Swaps in a minibinder against a WGR domain protein

The target is a WGR domain protein from Porphyromonadaceae.

Target sequence: MIRVMRLADDKSDKFWRIETLGPDFVINWGKTGTSGRYELKACQDEDSCQRQVDELIRVKIKKGYSDLTSFCPQGQYYYDDDTFGLHPLTSHPVFRKYFTDDFYYSSVTESAPFGSDEGIDALWELSDLLRRRPHAELADFPQSLLMKLYQLPYFPPHDETLDELRELEGKECLGQPMLHVLRRTDRVIIASALAHIKITGELDSQLHELALRAIARLSKLTELGLPVRLTSDTLRAITEDLSRYDHEVIRAKQA

Starting binder: SEKQELFAKLVEEVDKKFAKNGSVSSLEDGLDKAKKKNSETPELLAFAIYQVLYNKGLFKPSYSAESIEEIEKVIEKAEEKQKES

Predicted starting complex, target first:
């Protein structure tokens, strides 16, 4: 269930949103027209969740809040809270619809796109950027993150063949194996693309192209025996989900 | 790591030098001097030059630029592009 309410007077205009998923609920609140703040709670079960939600709604109604029927869930940005981890209730509705596997909501499983240090760093850094600059250009975001957090040169994927990547075996960059630098780069790119959708429901077209190339390069690194930790099944699932999202959301809008 | 920190500092220094005089050939001269000294930093300087030239849009790599030799090719292309303007 979802309930969105507003309290407006001559001095303030604020919204309050509550939404449930099973035994969990989220509260989102702030100045009307902003992303606001989030609080997520896991209840013991669905019944206790609904009772607590009903009481919170009653309190807000008594304070003078009324239903906000013009709320557009797809027009809002969504942000995870690091005290609760990643959750569908703190994700954009488009992301929830097309990216349903449990691994998308893990910040600790190394085989998940947001479960590596690179993946979760990308999500938090993009979240911070978009809160400050909601319309920022994102094509250079992976490059900027690699410099800011890891002080690494940027080697974007450009459809390297398996043989070209094999020639890099034994070569180093800044005292690290070059193939490990490429692995980190590709994980940052993949997580950045998924984070863009998770926050906004949109995907920058250049970041989308980079993500597809990064998945392909990461798959080739796995064939060379590099411990990529994202499994072939996970990479295939991400590719299939991105394809369905692109076809049904992006290309459908153009039709 | 020590190399990553030095790389980041070299990127800042190379960026400032390039912004001040705009000369790709002066960056090439700096790399040549580092190579002749048999310095421990020629590869780090090469990566820093690569990164600054990439950031300025002076080349689009078709390969990973993991060696001084490949970066010297990048510098040549960037210098030619600069002369065209």

Every structure and outcome here is computed, and none comes from a laboratory measurement.

Trial 1, Lys3Leu + Phe7Leu + Val11Thr, is predicted to impair binding severely. In the baseline's first helix, Phe7 lies against the target's Met147, Gln151, Leu152, Pro153 and Leu174, while Lys3 touches target Leu174 and Val11 touches target Met147. The variant cannot be placed reliably. A smaller residue at 7 and a polar one at 11 may weaken this largely nonpolar patch.

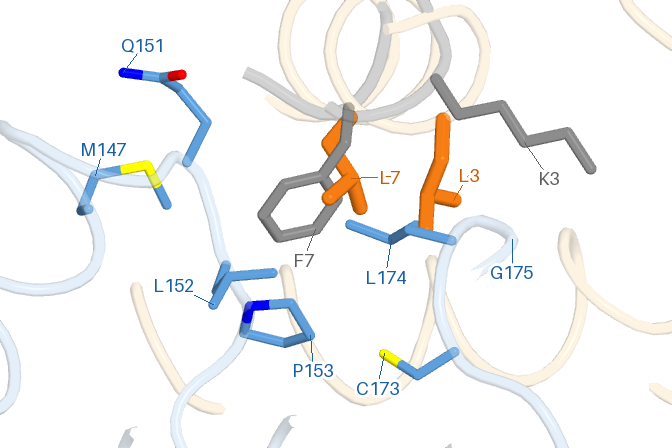
Phe7Leu and Lys3Leu are overlaid on the earlier pose near target Met147, Pro153 and Leu174, with old side chains gray, new ones orange and target residues blue. These views use one predicted model apiece and draw its polar contacts as dashes; the discussion ignores those that don't recur across predictions.

With Phe7Met + Gln51Glu + Ser64Met in trial 2, predicted affinity falls sharply. No dependable pose emerges. The binder loses its ring at 7, and Gln51, in helix 3, loses the amide that hydrogen bonds to the backbone of target Tyr154. Glutamate cannot replace it as a donor, which may matter. Ser64, in a loop, has no regular contact to lose.

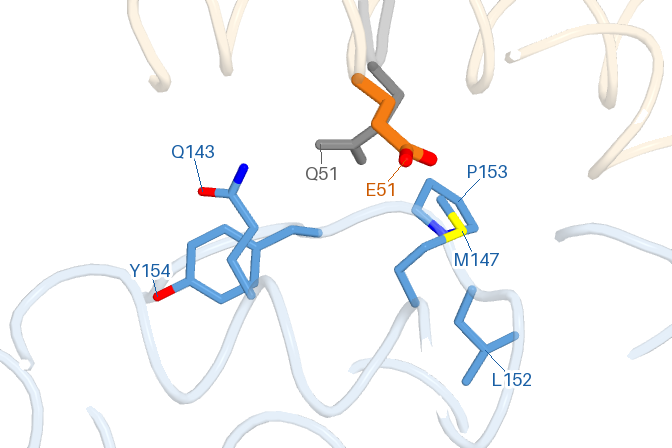
Gln51Glu is overlaid on the earlier pose beside target Gln143, Pro153 and Tyr154.

Trial 3, Gln51Leu + Glu66Asp, is expected to give a much weaker binder. Leucine cannot make the hydrogen bond to target Tyr154, and aspartate shortens a loop side chain that rests on target Leu168 and Met178. Either could be responsible, and the variant's position is too uncertain to tell.

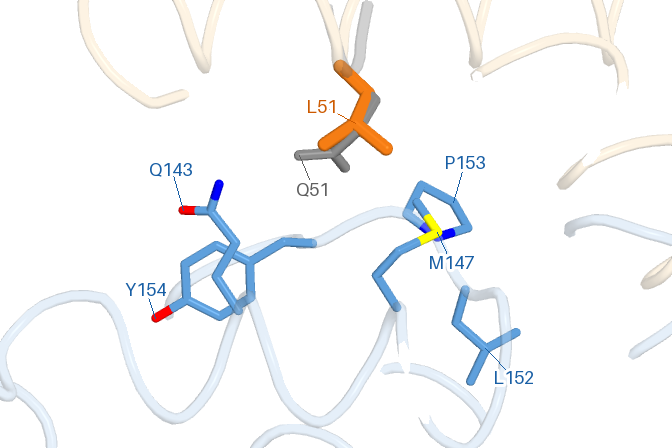
Gln51Leu is overlaid on the earlier pose near target Met147, Pro153 and Tyr154.

For trial 4, Ala8Thr + Asn55Asp + Ser64Tyr, the predicted effect is strongly negative. In the baseline, Ala8 sits against target Gln151 and Asn55, in helix 3, hydrogen bonds to target Gln143. Added bulk at 8 or 64 and a new charge at 55 are all possible causes, with no reliable pose to separate them.

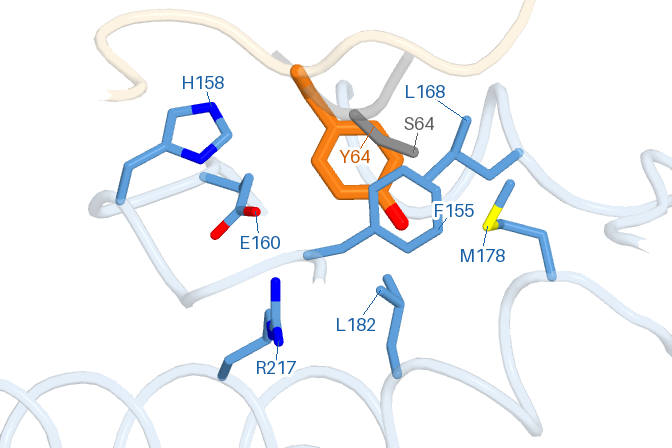
Ser64Tyr is shown with target Phe155, His158, Glu160 and Leu168.

Trial 5, Lys35Val + Phe47Leu + Glu66Leu, is predicted to improve binding greatly. Leu47, in helix 3, keeps the phenylalanine's contacts with target Cys173 and Leu174 but gives up Pro153 and Phe155. Leu66 meets target Cys173 and Met178, a nonpolar surface that plausibly suits it better than a carboxylate. Position 35, in helix 2, stays off the interface. The binder's Pro61 gains target Pro156 and His158, and its Gln4 gains Leu174, while its Tyr54 leaves Gln143. The credit belongs to the set, which becomes the baseline.

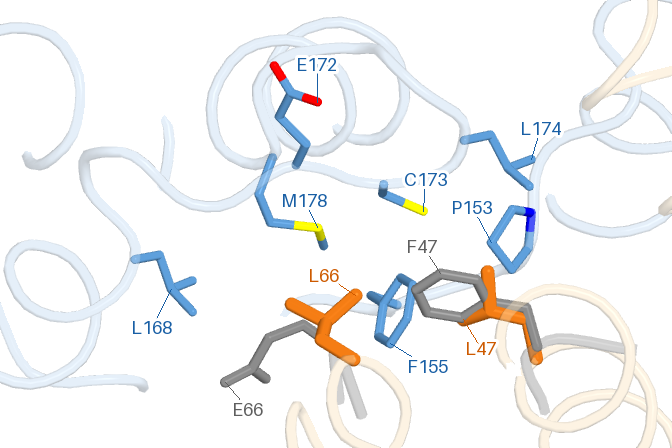
Phe47Leu and Glu66Leu are shown among target Phe155, Cys173, Leu174 and Met178.

In trial 6, Glu28Lys + Leu44Ile, predicted affinity rises. Position 28, in helix 2, has no lasting target contact, and position 44, in helix 3, touches target Leu174 before and after. The contacts do not explain the gain, though isoleucine's shape or the charge reversal could contribute. Both swaps are carried into the new baseline.

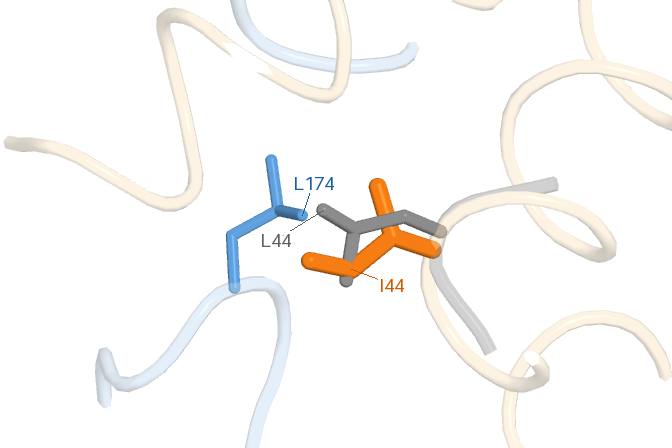
Leu44Ile is shown beside target Leu174.

Trial 7 brings Gln4Arg + Ile44Thr + Gln51Asn, with a large negative predicted effect. Gln4, in helix 1, hydrogen bonds to the target's Tyr150 backbone and Gln176, and arginine keeps neither bond. Thr44 still touches target Leu174 but is more polar. Asn51 retains the bond to target Tyr154 and adds contacts with Gln143 and Pro153, yet the binder's Tyr50, Asn55 and Tyr63 lose hydrogen bonds. The disrupted polar network is a likely cause.

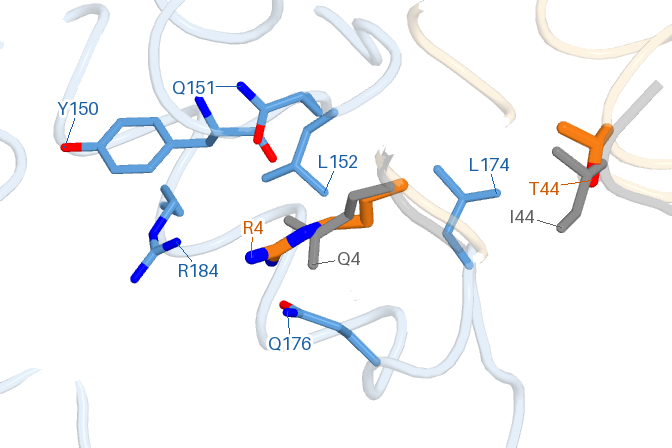
Gln4Arg and Ile44Thr are shown with target Tyr150, Leu174 and Gln176.

Trial 8, Ser39Pro + Leu45Met + Phe59Ile, leaves predicted binding essentially unchanged. Positions 39 and 59 lie in loops and 45 in helix 3, and none holds a contact with the target before or after, which probably explains the tolerance. The swaps are not kept.

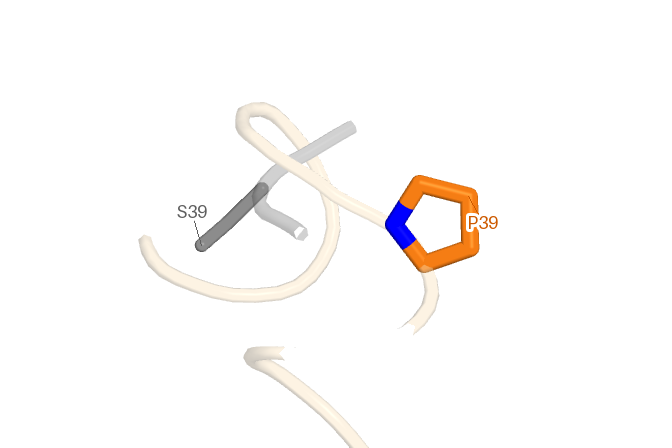
Ser39Pro is shown with the old binder laid onto the new pose and no target residue close enough to draw.

Lys3Ile + Ile44Thr + Leu66Met, in trial 9, is predicted to impair binding heavily. In the baseline, Lys3 and Ile44 both touch target Leu174, and Leu66 lies against target Lys171, Cys173 and Met178. The variant finds no convincing placement. Methionine keeps 66 nonpolar, so either shape matters there or the damage comes from the swaps around target Leu174.

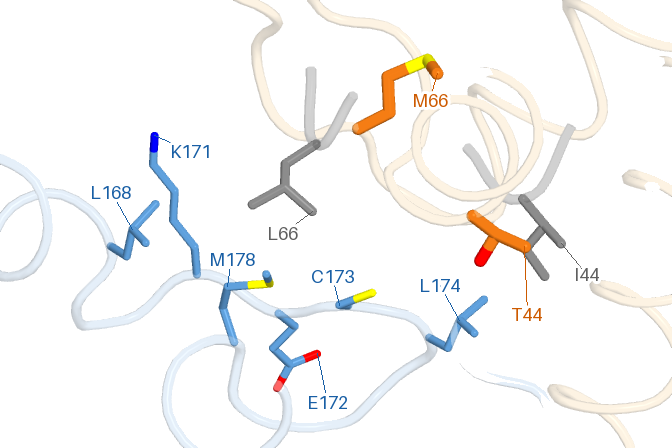
Leu66Met and Ile44Thr are overlaid on the earlier pose near target Lys171, Cys173, Leu174 and Met178.

Trial 10 makes Lys3Met + Gln4Asn + Ala65Met, and predicted affinity drops steeply. Met3 still touches target Leu174, and Met65, in the loop, still touches target Phe155. Asn4 keeps glutamine's hydrogen bonds and adds one to the target's Gln151 backbone, but leaves Leu152. Elsewhere, the binder's Tyr50 loses its bond to target Tyr154 and its Leu66 loses Cys173. A slight repositioning may be responsible, though these changes hardly account for so large a fall.

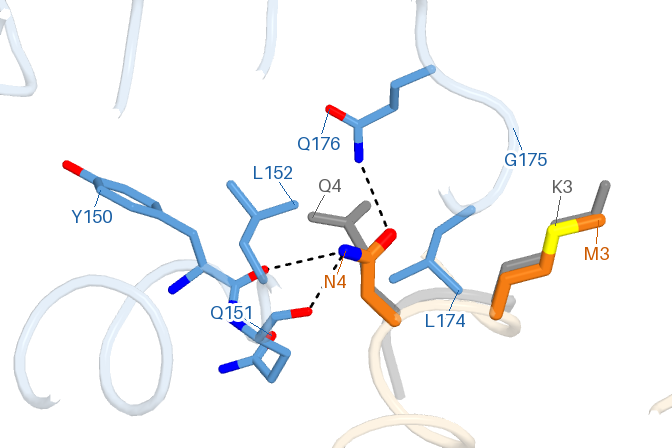
Gln4Asn and Lys3Met are shown with target Tyr150, Gln151, Leu174 and Gln176.

The variant in trial 11, Leu47Phe + Tyr50Leu + Pro61Phe, is expected to be a far weaker binder. Tyr50, in helix 3, both lies against target Phe155 and hydrogen bonds to the Tyr154 backbone, and leucine does neither. Phe61 trades target Pro156 and His158 for Phe155. Phe47 also reaches that target ring, along with Cys173, but the binder's Ala65 and Leu66 lose those respective partners. The new rings may be displacing useful loop contacts.

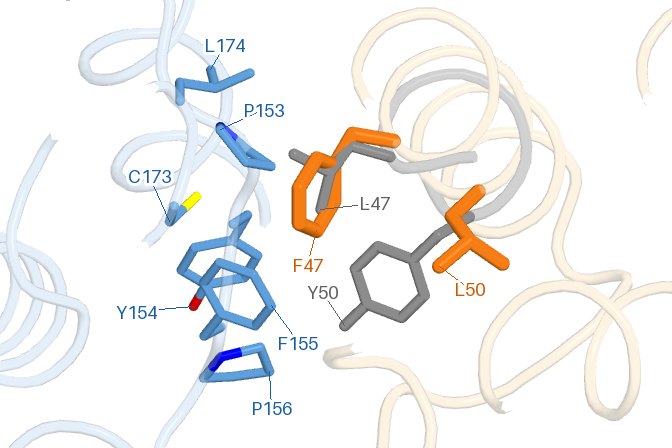
Leu47Phe and Tyr50Leu are shown with target Tyr154, Phe155, Cys173 and Leu174.

In trial 12, Ile44Val + Leu47Phe + Leu66Ala has a strongly negative predicted effect. Val44 stays on target Leu174, and Phe47 spreads over more of the target, including Pro153, Phe155 and Met178. Ala66, however, keeps only target Lys171, and the binder's Tyr63 loses target Phe155, His158 and its hydrogen bond to Glu160. Broader contact at 47 apparently does not make up for a loosened loop.

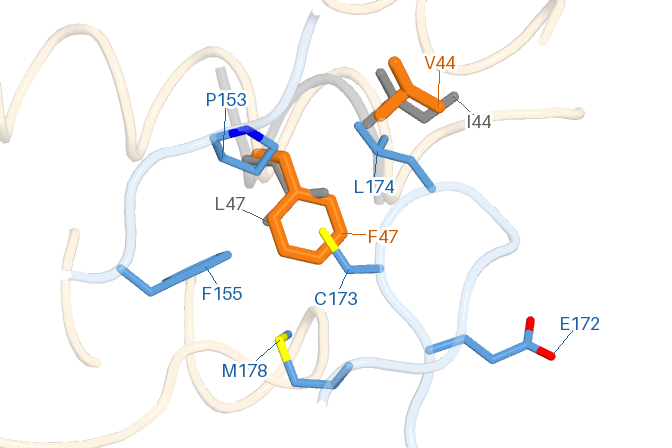
Leu47Phe and Ile44Val are shown near target Pro153, Phe155, Leu174 and Met178.

Trial 13, Lys37Glu + Leu47Ile + Leu66Glu, is predicted to impair binding. Position 37, in helix 2, stays clear of the target, and Ile47 adds target Pro153 to Leu174. Glu66 forms a salt bridge with target Lys171 but leaves Cys173 and Met178. The binder's Tyr63 backbone gains a hydrogen bond to that lysine, while its Ala65 loses target Phe155. The new polar links seem worth less than the nonpolar packing they replace.

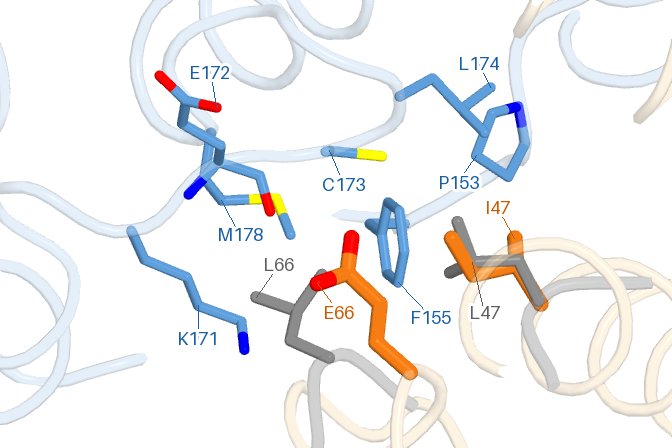
Leu66Glu and Leu47Ile are shown with target Pro153, Lys171, Cys173 and Met178.

With Ile44Thr + Tyr63His + Ala65Leu in trial 14, predicted affinity falls a long way. The baseline's Tyr63, in the loop, nestles among target Phe155, His158, Glu160, Leu168, Met178 and Leu182, hydrogen bonding to Glu160 and Arg217. Histidine holds none of these contacts. Leu65 only grazes target Phe155, Thr44 remains on target Leu174, and the binder's Gln4 loses Gln151. The vacated tyrosine site is the most plausible cause.

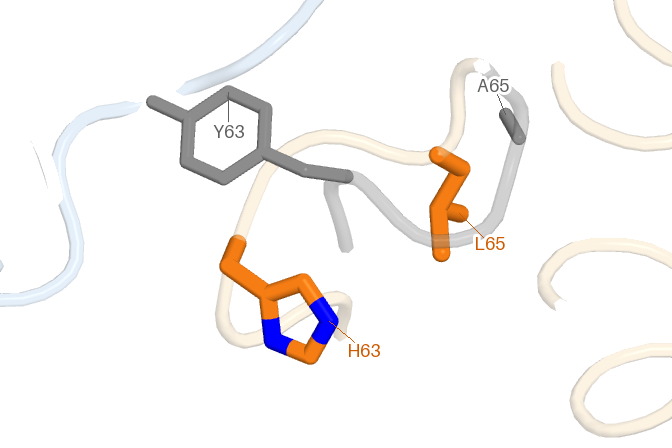
Tyr63His and Ala65Leu are shown with the old binder laid onto the new pose and no target residue near enough to draw.

Trial 15, Ile44Tyr + Asn55Asp + Leu66Arg, is expected to yield a much weaker binder. Its pose is unresolved, so any explanation rests on the baseline. Tyrosine may crowd target Leu174, aspartate alters the hydrogen bonding partner of target Gln143, and arginine brings positive charge next to target Lys171.

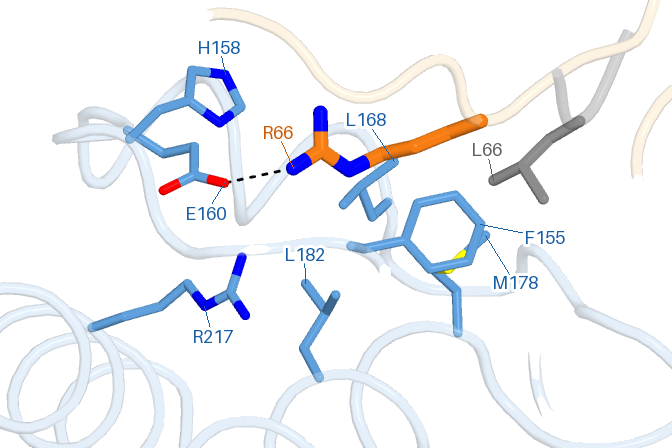
Leu66Arg is shown with target Phe155, Leu168 and Met178.

For Phe7Ile + Tyr63Phe + Ala65Trp in trial 16, the predicted effect is large and negative. Ile7 removes the ring from the patch around target Pro153, Phe63 lacks the hydroxyl for bonding to target Glu160 and Arg217, and Trp65 adds considerable bulk where alanine meets target Phe155. No trustworthy pose results, and the hydroxyl's own contribution is not isolated.

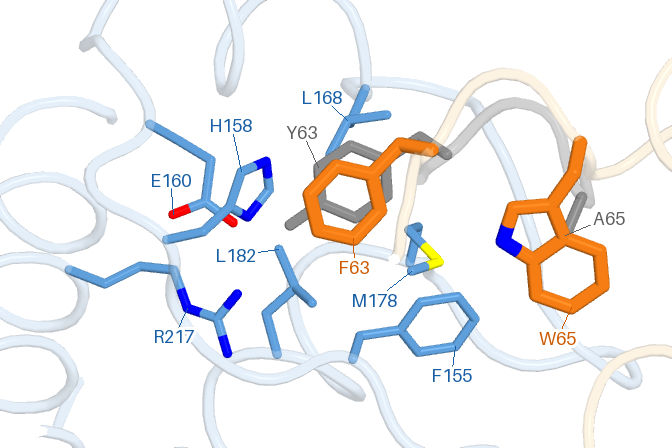
Tyr63Phe and Ala65Trp are shown with target Phe155, Glu160 and Arg217.

Trial 17, Gln4Leu + Ile44Val + Tyr63Ser, is predicted to impair binding badly. Leu4 touches target Gln151 and Leu174 but cannot make glutamine's hydrogen bonds, while Val44 still meets target Leu174. Ser63 bonds to target Glu160 and loses the tyrosine's other partners, suggesting that a hydroxyl without the ring is not enough. The binder's Tyr50, Pro61 and Ala65 also shed contacts.

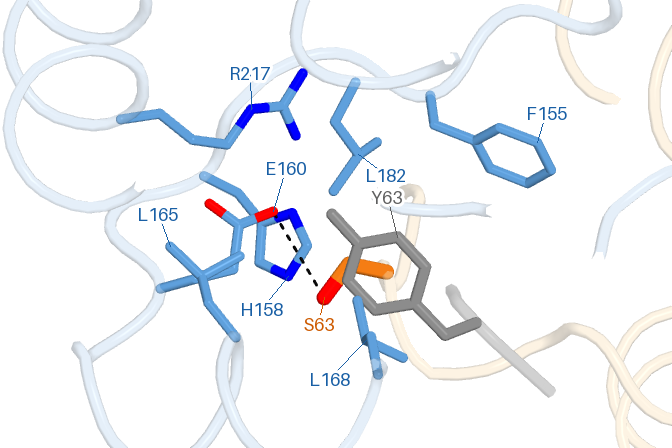
Tyr63Ser is shown among target Phe155, His158, Glu160 and Arg217.

In trial 18, Leu47Val + Tyr54Trp, predicted affinity falls. Val47 exchanges target Leu174 for Pro153. Trp54, in helix 3, keeps the tyrosine's contacts with target Tyr154 and Pro156 and adds a hydrogen bond to Gln143. Lost packing on target Leu174 may outweigh that bond, although the larger ring could carry a cost of its own.

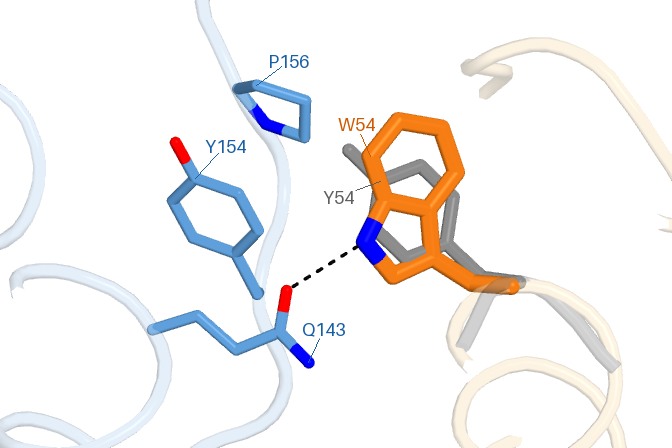
Tyr54Trp is shown with target Gln143, Tyr154 and Pro156.

The best design overall is the trial 6 baseline, carrying Glu28Lys + Lys35Val + Leu44Ile + Phe47Leu + Glu66Leu. It is expected to be a much stronger binder than the start, and its interface is modelled with confidence.

Final binder: SEKQELFAKLVEEVDKKFAKNGSVSSLKDGLDKAVKKNSETPEILALAIYQVLYNKGLFKPSYSALSIEEIEKVIEKAEEKQKES

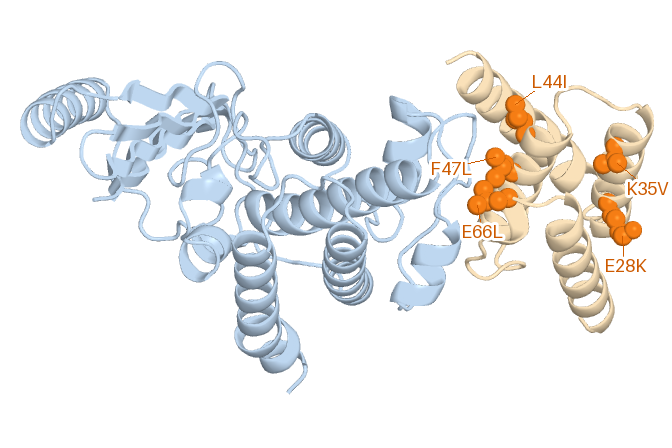
The whole final complex shows the target in pale blue, the binder in pale orange and side chains that differ from the start as orange spheres.

The predictions favor a binder that covers the target's nonpolar surface around Pro153, Phe155, Leu174 and Met178. That means an aromatic ring at binder position 7, isoleucine at 44, and leucine at 47 and 66. They favor tyrosine at 63, where the ring packs and the hydroxyl can reach target Glu160 and Arg217, with a compact Pro61 and Ala65 nearby. Hydrogen bonds come from the neutral amides Gln4, Gln51 and Asn55 and from Tyr50, while Tyr54 rests on target Tyr154 and Pro156.

The predictions argue against smaller residues at 7 or 63, charge at 66 or in place of those amides, threonine at 44 and bulk at 65. They also suggest that an extra hydrogen bond or salt bridge is a poor trade for existing packing. Because every trial combines swaps, these preferences are inferences from patterns, and none is established for a single position alone.